The target was the heat shock protein HslJ from Marinimicrobium, or possibly one domain of it. Its binding site was a patch of beta strands bordered by loops, and the binder was a nanobody of 126 residues.

Target sequence: MRRTMRAFKTLALMALALSAVTACQSFRTAAEQQSGPSLSEFQGSWRVVALSGDELDSSSHAFVEFSEPPRLTGNGGCNRFFGVYQYDESGLRIDSSLGSTRMACAAPVMAQEARMFELLPQAIAVQLTGSDVLVLKDADGTELLRATRQP

Starting nanobody: QVQLQESGGGLVQAGGSLRLSCAASGNTFYIVVMGWYRQAPGKERELVASIYIDGITEYADSVKGRFTISRDNAKNTVYLQMNSLKPEDTAVYYCAAIDLSARILGFKSPSDVQYWGQGTQVTVSS

This is the structural model for those sequences.
């Protein structure tokens, strides 16, 4: 009886230890898969082609420019905008306090601009396909904005 | 609080040139628009030129082709190169700035300006 109870407890402890080690390895592997481009790879000017998967009209001139941090600038389709960003090991952060010029444009252009300004502060992940396609994603990996590098 | 310090004013003969400088200092981190206003005796302040941090410039019609605004973003400094000066350019020139705390950015009127310099006199003799 004492030998079988000790053997059973030892097996249970080894099984629990193996489960904890497996969980730790899985957690490390997930953390190590988190990667994005370097700052120098995605700095520059990017023409916005889609917002939340909705393609913009080909005549749209909306763009974002990631300059030397913290400078974020661009155009929402009507107004120029100005903001603060940071990019480090924790990902992208765009301050929700975007400023803009005060031009009036057609209602659909103003709606697109407002949507872009709403989506930009939600970005935390940067994905770059080749050197030419930028995708900004939220915490869940959902595409917020897709853009192409401007020449 | 942002402080603006102008320099480069003075007396010059018509047809001459001057270069104004304005340095911003203080605890604001993002000056979006810098520019120059001027005020002649008995007149309203008027916009002369403005430059945004993204490099876009605007000029009053009366100075286009003669004046050039430029900006050093790293130093938060704006410059106004004034060429082919006329007696009508005689005024106190004020540096002006707006930082990112203003959600709507632009120099439509003097009331939109957040920060003013003390002014520098430019006098163009005939």
């Amino acid at each position: 009886m004492r030998r079988t109870m000790r053997a059973f407890k030892t097996l249970a402890l080894m099984a629990l230890a193996l489960s904890a080690v497996t969980a730790c390895q899985s957690f490390r592997t997930a953390a190590e898969q988190q990667s994005g481009p370097s700052l120098s790879e995605f700095q520059g000017s990017w023409r916005v082609v889609a917002l939340s998967g909705d393609e913009l009209d080909s005549s749209s001139h909306a763009f974002v420019e990631f300059s030397e941090p913290p400078r974020l600038t661009g155009n929402g389709g009507c107004n120029r905008f100005f903001g603060v960003y940071q990019y480090d090991e924790s990902g992208l952060r765009i301050d929700s306090s975007l400023g803009s010029t005060r031009m009036a444009c057609a209602a659909p252009v103003m709606a697109q601009e407002a949507r872009m300004f709403e989506l930009l502060p939600q970005a935390i992940a940067v994905q770059l396909t080749g050197s030419d396609v930028l995708v900004l994603k939220d915490a869940d990996g959902t595409e917020l904005l897709r853009a192409t590098r401007q020449p | 609080q942002v402080q603006l310090q102008e320099s480069g004013g003075g007396l010059v003969q018509a047809g001459g040139s001057l270069r104004l400088s304005c340095a911003a200092s203080g605890n604001t981190f993002y000056i979006v628009v810098m520019g120059w206003y001027r005020q002649a005796p008995g007149k309203e302040r008027e916009l002369v030129a403005s430059i945004y941090i993204d490099g876009i410039t605007e000029y009053a019609d009366s100075v286009k082709g003669r004046f050039t605004i430029s900006r050093d973003n790293a130093k938060n400094t704006v410059y106004l190169q004034m060429n082919s000066l006329k007696p009508e350019d005689t005024a106190v020139y004020y540096c002006a700035a707006i930082d990112l705390s203003a959600r709507i950015l632009g120099f439509k009127s003097p009331s939109d300006v957040q920060y003013w310099g003390q002014g520098t006199q430019v006098t163009v003799s005939s």

Numbering runs sequentially along each chain, without following an antibody scheme. All structures and binding effects here were computed, so however plausible, they remain predictions.

The target's strands contributed R71, T73, R80, F82, G83, V84 and Q86 to the site, and its loops contributed P70, D95 and S97 through R102. In the starting model, the binder's CDR1 lay against the strands around target F82 and V84. CDR2 gathered around target R80 and F82, while CDR3 stretched from target F82 to the loop bearing S100 and R102. Each trial edited the best design so far, called the parent.

Trial 1 made the edit L105->G in CDR3, and the predicted binding outlook was strongly negative. The leucine had packed against target F82, G99 and S100, with a hydrogen bond between its backbone and that of S100. Glycine held no steady contact. Binder R103 and I104 picked up contacts with target R102 and F82 respectively, but binder Y30 lost its hold on target R71, L72 and F82. Glycine can still form backbone hydrogen bonds, so the leucine side chain probably both covered nonpolar surface and held the loop in position. The edit was dropped.

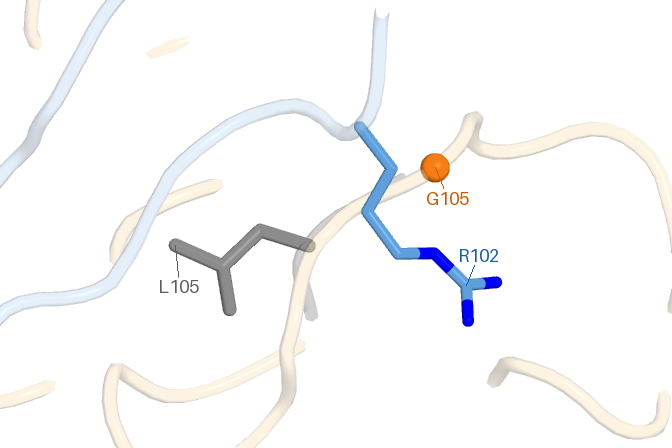
L105->G near target R102, with the old binder laid onto the new pose, the old side chain in gray, the new residue in orange and the target in blue. In every panel, a dashed line is a polar contact in that particular model; the discussion ignores those that don't recur across predictions.

Trial 2 tested Y52->W in CDR2, which made the nanobody a better predicted binder than the parent. Tyrosine had touched target R80, F82 and T101, and tryptophan kept R80 and F82. Binder I53 gained target T73, while binder Y30 lost its contacts with target R71, L72 and F82. The contacts alone did not explain the gain, though a broader aromatic ring may lie more favorably against arginine and phenylalanine. This design became the parent.

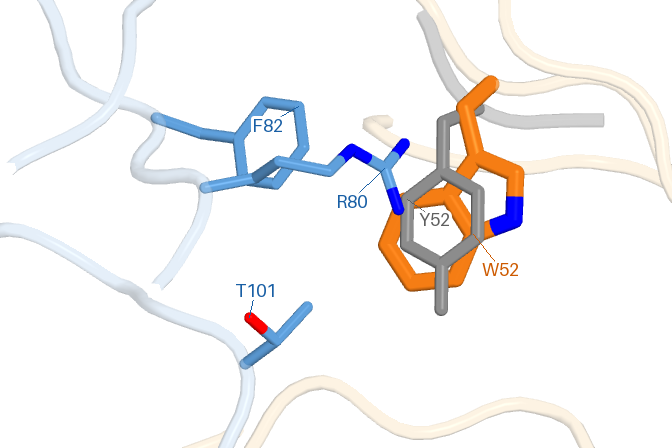
Y52->W beside target R80, F82 and T101.

Trial 3 introduced K108->E in CDR3, and the binder was predicted to hold the target more tightly. Lysine had made no steady contact, whereas glutamate formed a salt bridge with target R102. The charge reversal plausibly replaced repulsion near that arginine with attraction, showing how an idle position can be recruited to an interface. E108 was carried forward alongside W52.

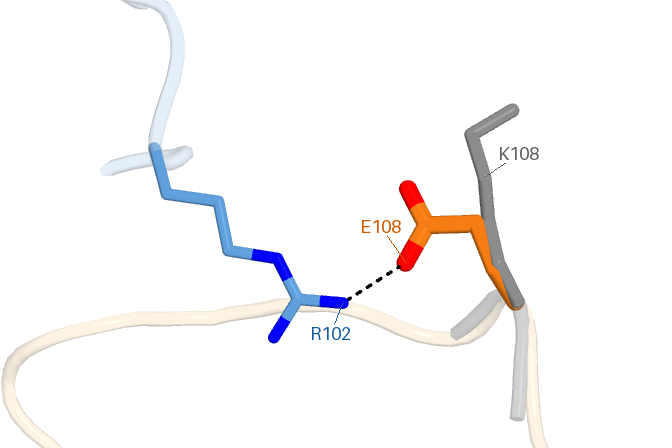
K108->E with target R102.

Trial 4 combined L100->D and D112->Y, both in CDR3, and the variant's modelled grip was far looser than before. Binder L100 had packed against target F82 and G83, but aspartate only grazed V84. Binder D112 had a salt bridge with target R102 in the parent, and tyrosine made no lasting contact in its place. Binder Y30 traded target V84 and D95 for P70, and binder I53 lost target T73. Either placing a charge beside nonpolar surface or removing the ion pair could have been costly, and the trial could not separate them. Neither edit was kept.

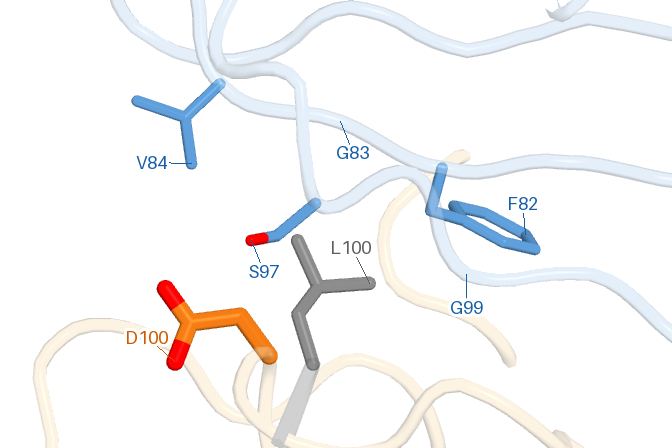
L100->D near target F82, G83, V84, S97 and G99.

Trial 5 made the edit T57->I in CDR2, and predicted binding was essentially unaffected. Neither threonine nor isoleucine touched the target steadily. Added hydrophobicity presumably had nothing to act on here, even within a CDR. The parent retained T57.

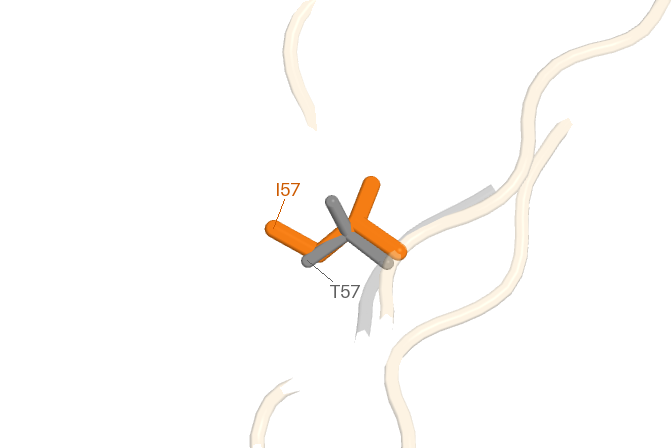
T57->I, with no target residue close enough to be drawn.

Trial 6 paired I56->V in CDR2 with I98->A in CDR3, and the variant was expected to bind more tightly than the parent. Valine rested against target R80 just as isoleucine had, and binder position 98 made no steady contact in either form. Elsewhere, binder L105 stopped packing against target S100. These contacts offered no explanation for the improvement, and this trial alone could not assign it to either edit. Both entered the new parent.

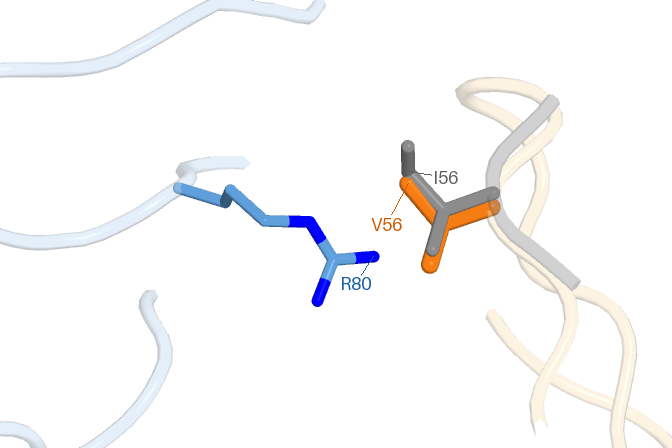
I56->V next to target R80.

Trial 7 tested D54->N in CDR2, and the predicted binding outlook was very poor. Aspartate had sat against target T73 and F82 while forming a salt bridge with R80. With asparagine, the binder could not be placed on the target with confidence, so no new contacts could be trusted. Asparagine is nearly the same size as aspartate but neutral, which suggested that the negative charge mattered greatly. D54 stayed.

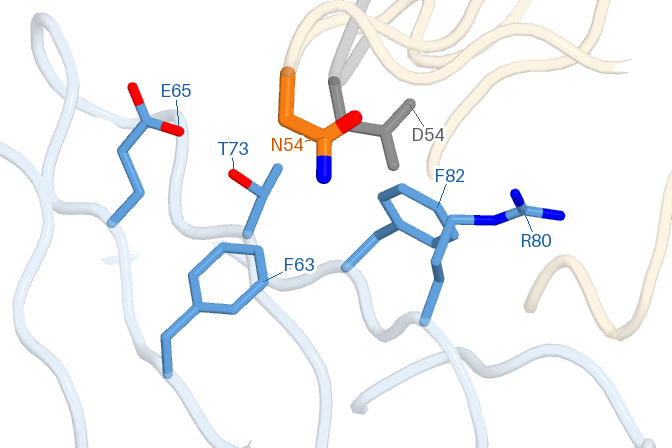
D54->N with target T73, R80 and F82 among the surrounding residues.

Trial 8 introduced R103->V in CDR3, which made the nanobody a much poorer predicted binder than the parent. The arginine's contact had been a hydrogen bond from its backbone to the backbone of target S100. Valine lost that bond and merely brushed target F82. Because valine branches close to the main chain, it may have disfavored the loop shape that the bond required. The edit was discarded.

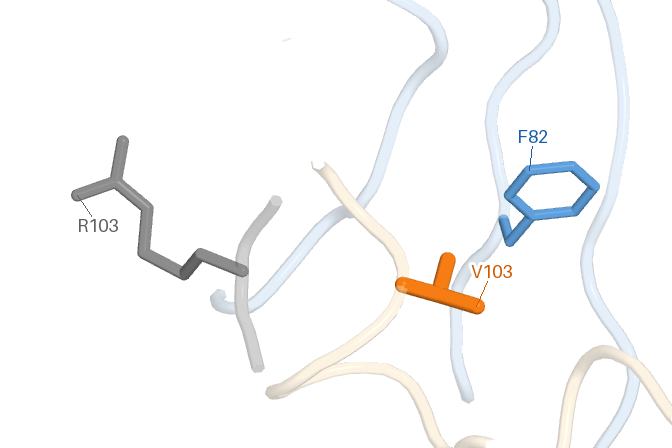
R103->V near target F82, with the old binder laid onto the new pose.

Trial 9 changed two CDR2 neighbors, I53->V and D54->W, and the binder was predicted to hold the target far more loosely. Binder I53 had packed against target R71, T73 and F82, while D54 had supplied the salt bridge to target R80. The variant gave no reliable binding geometry. Replacing a small acid with a bulky neutral ring was a likely cause, given trial 7, but the shorter side chain at position 53 may also have contributed. The parent was unchanged.

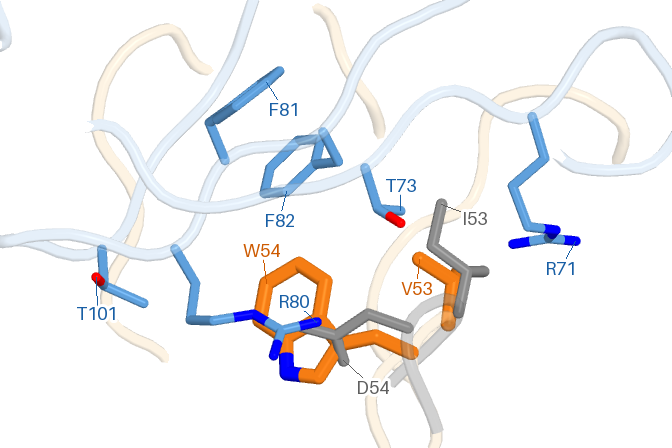
I53->V and D54->W near target R71, T73, R80 and F82.

Trial 10 made the edit V56->I, restoring the original CDR2 residue, and the modelled grip was about as tight as before. Both side chains packed against target R80, so the extra carbon seemed to matter little. This comparison also pointed to I98->A as the likelier source of the gain in trial 6, perhaps through an indirect effect on the shape of CDR3. The parent kept V56.

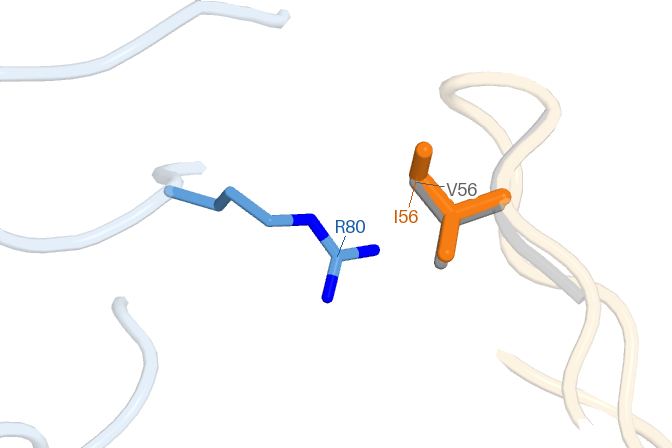
V56->I next to target R80.

Trial 11 tested E108->W in CDR3, and predicted binding suffered. The glutamate's salt bridge to target R102 disappeared, and tryptophan found no stable contact. Binder R103 gained a hydrogen bond to the backbone of target S96 and packing against S97, which apparently did not compensate. Together with trial 3, this suggested that the acid helped in its own right, beyond simply removing lysine's positive charge. E108 was retained.

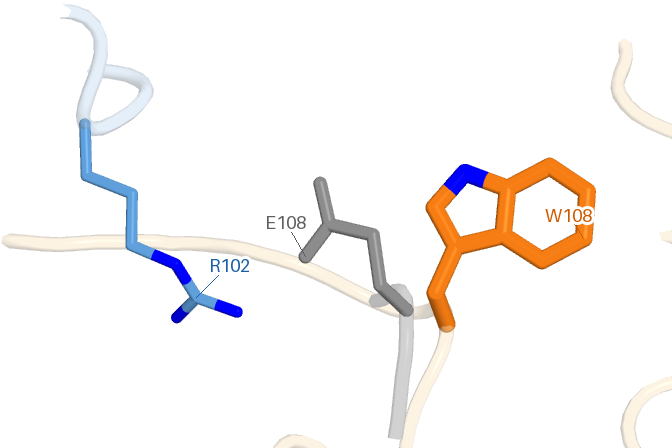
E108->W with target R102.

Trial 12 combined D54->E and V56->I in CDR2, and the variant was expected to bind much less tightly than the parent. Glutamate kept the salt bridge with target R80 and the contacts with T73 and F82, and it also packed against R80. Isoleucine touched that arginine as valine had. However, binder I53 lost target T73, and binder Y30 lost its hydrogen bond to target D95. Since V56->I alone had been neutral, D54->E was the probable cause. Its longer side chain may have displaced the neighboring residues, implying that this position needed aspartate's length as well as its charge. Both edits were dropped.

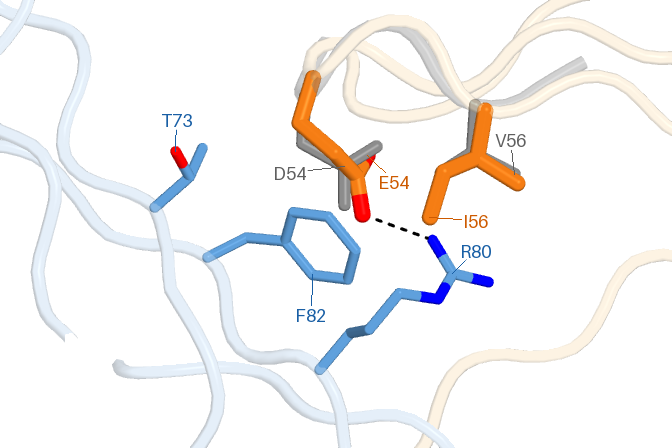
D54->E and V56->I beside target T73, R80 and F82.

Trial 13 introduced L100->Y in CDR3, and the predicted binding outlook was sharply negative. Leucine had packed against target F82 and G83. Tyrosine kept G83, reached V84 and S97, and hydrogen bonded to D95, but it gave up F82. Binder Y30 lost its own bond to target D95, while binder L105 regained packing against target S100. The larger ring thus appeared to take a neighbor's partner while abandoning its own. Aspartate in trial 4 had also lost target F82, consistent with that contact being worth more than new ones nearby. L100 stayed.

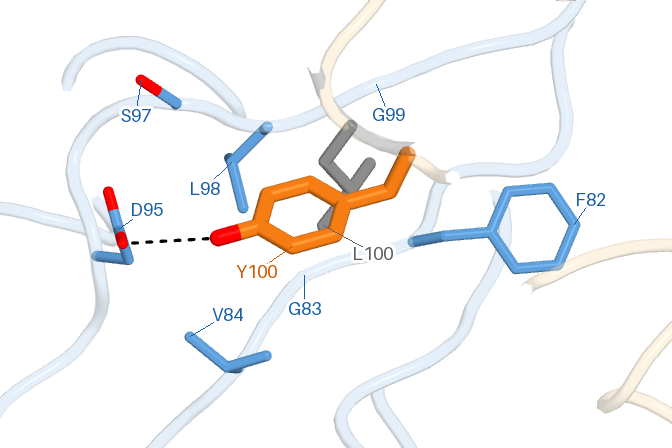
L100->Y among target F82, G83, V84, D95 and S97.

Trial 14 made the edit F29->W in CDR1, which left the nanobody roughly equivalent to the parent in predicted binding. Phenylalanine had lain against target P70 and V84, and tryptophan preserved these contacts while extending to Q86. This edge of the site seemed to have room for a larger ring without rewarding it. The parent kept F29.

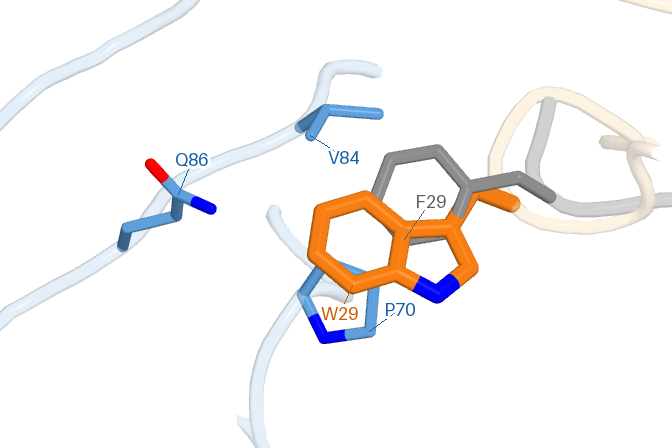
F29->W beside target P70, V84 and Q86.

Trial 15 tested R103->S in CDR3, and the binder was predicted to hold the target much as the parent did. Serine maintained the arginine's backbone hydrogen bond with target S100. Neither the length nor the charge of arginine therefore seemed necessary. Read alongside trial 8, the result suggested that this position mainly had to permit a suitable backbone shape, which arginine and serine did and valine did not. The edit was not adopted.

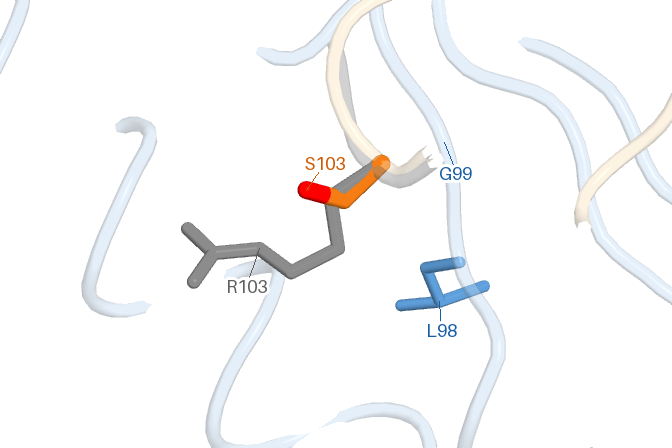
R103->S near target L98 and G99.

Trial 16 introduced I104->H in CDR3, and the modelled grip was neither appreciably tighter nor looser. Histidine packed against target R102, as isoleucine had. An arginine offers both an aliphatic stem and a flat charged end, which may explain why such different neighbors served equally well. I104 remained.

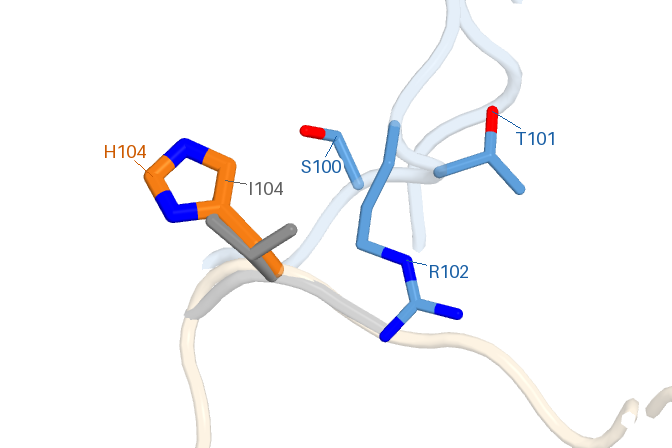
I104->H beside target S100, T101 and R102.

The best design overall was the one from trial 6, carrying Y52->W, I56->V, I98->A and K108->E. It was predicted to bind far better than the starting nanobody, and its interface was modelled with confidence.

Final nanobody: QVQLQESGGGLVQAGGSLRLSCAASGNTFYIVVMGWYRQAPGKERELVASIWIDGVTEYADSVKGRFTISRDNAKNTVYLQMNSLKPEDTAVYYCAAADLSARILGFESPSDVQYWGQGTQVTVSS

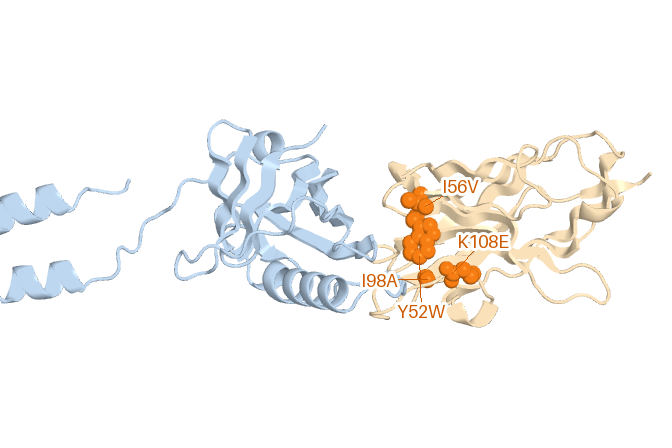
The whole final complex, with the target in pale blue, the binder in pale orange and side chains that differ from the start as orange spheres.

The predictions favored a binder that surrounded target F82 with nonpolar side chains and met the nearby arginines with acids. Binder V32, W52, I53, L100 and L105 covered F82, with tryptophan preferred to tyrosine at 52 and leucine favored at 100 and 105. Target R80 called specifically for aspartate at binder position 54. Target R102 paired with binder E108 and D112, although only E108 was tested alone. Binder R103 and L105 joined their backbones to target S100, while binder F29 and Y30 covered target V84, with Y30 also bonding to target D95.

The models allowed some freedom elsewhere on the binder: phenylalanine or tryptophan at 29, valine or isoleucine at 56, threonine or isoleucine at 57, arginine or serine at 103, and isoleucine or histidine at 104. Alanine at 98 probably helped without touching the target. The predictions argued against neutralizing or lengthening D54, placing lysine or tryptophan at 108, putting valine at 103, stripping the side chain from 105, or trading the contact between binder L100 and target F82 for others farther out.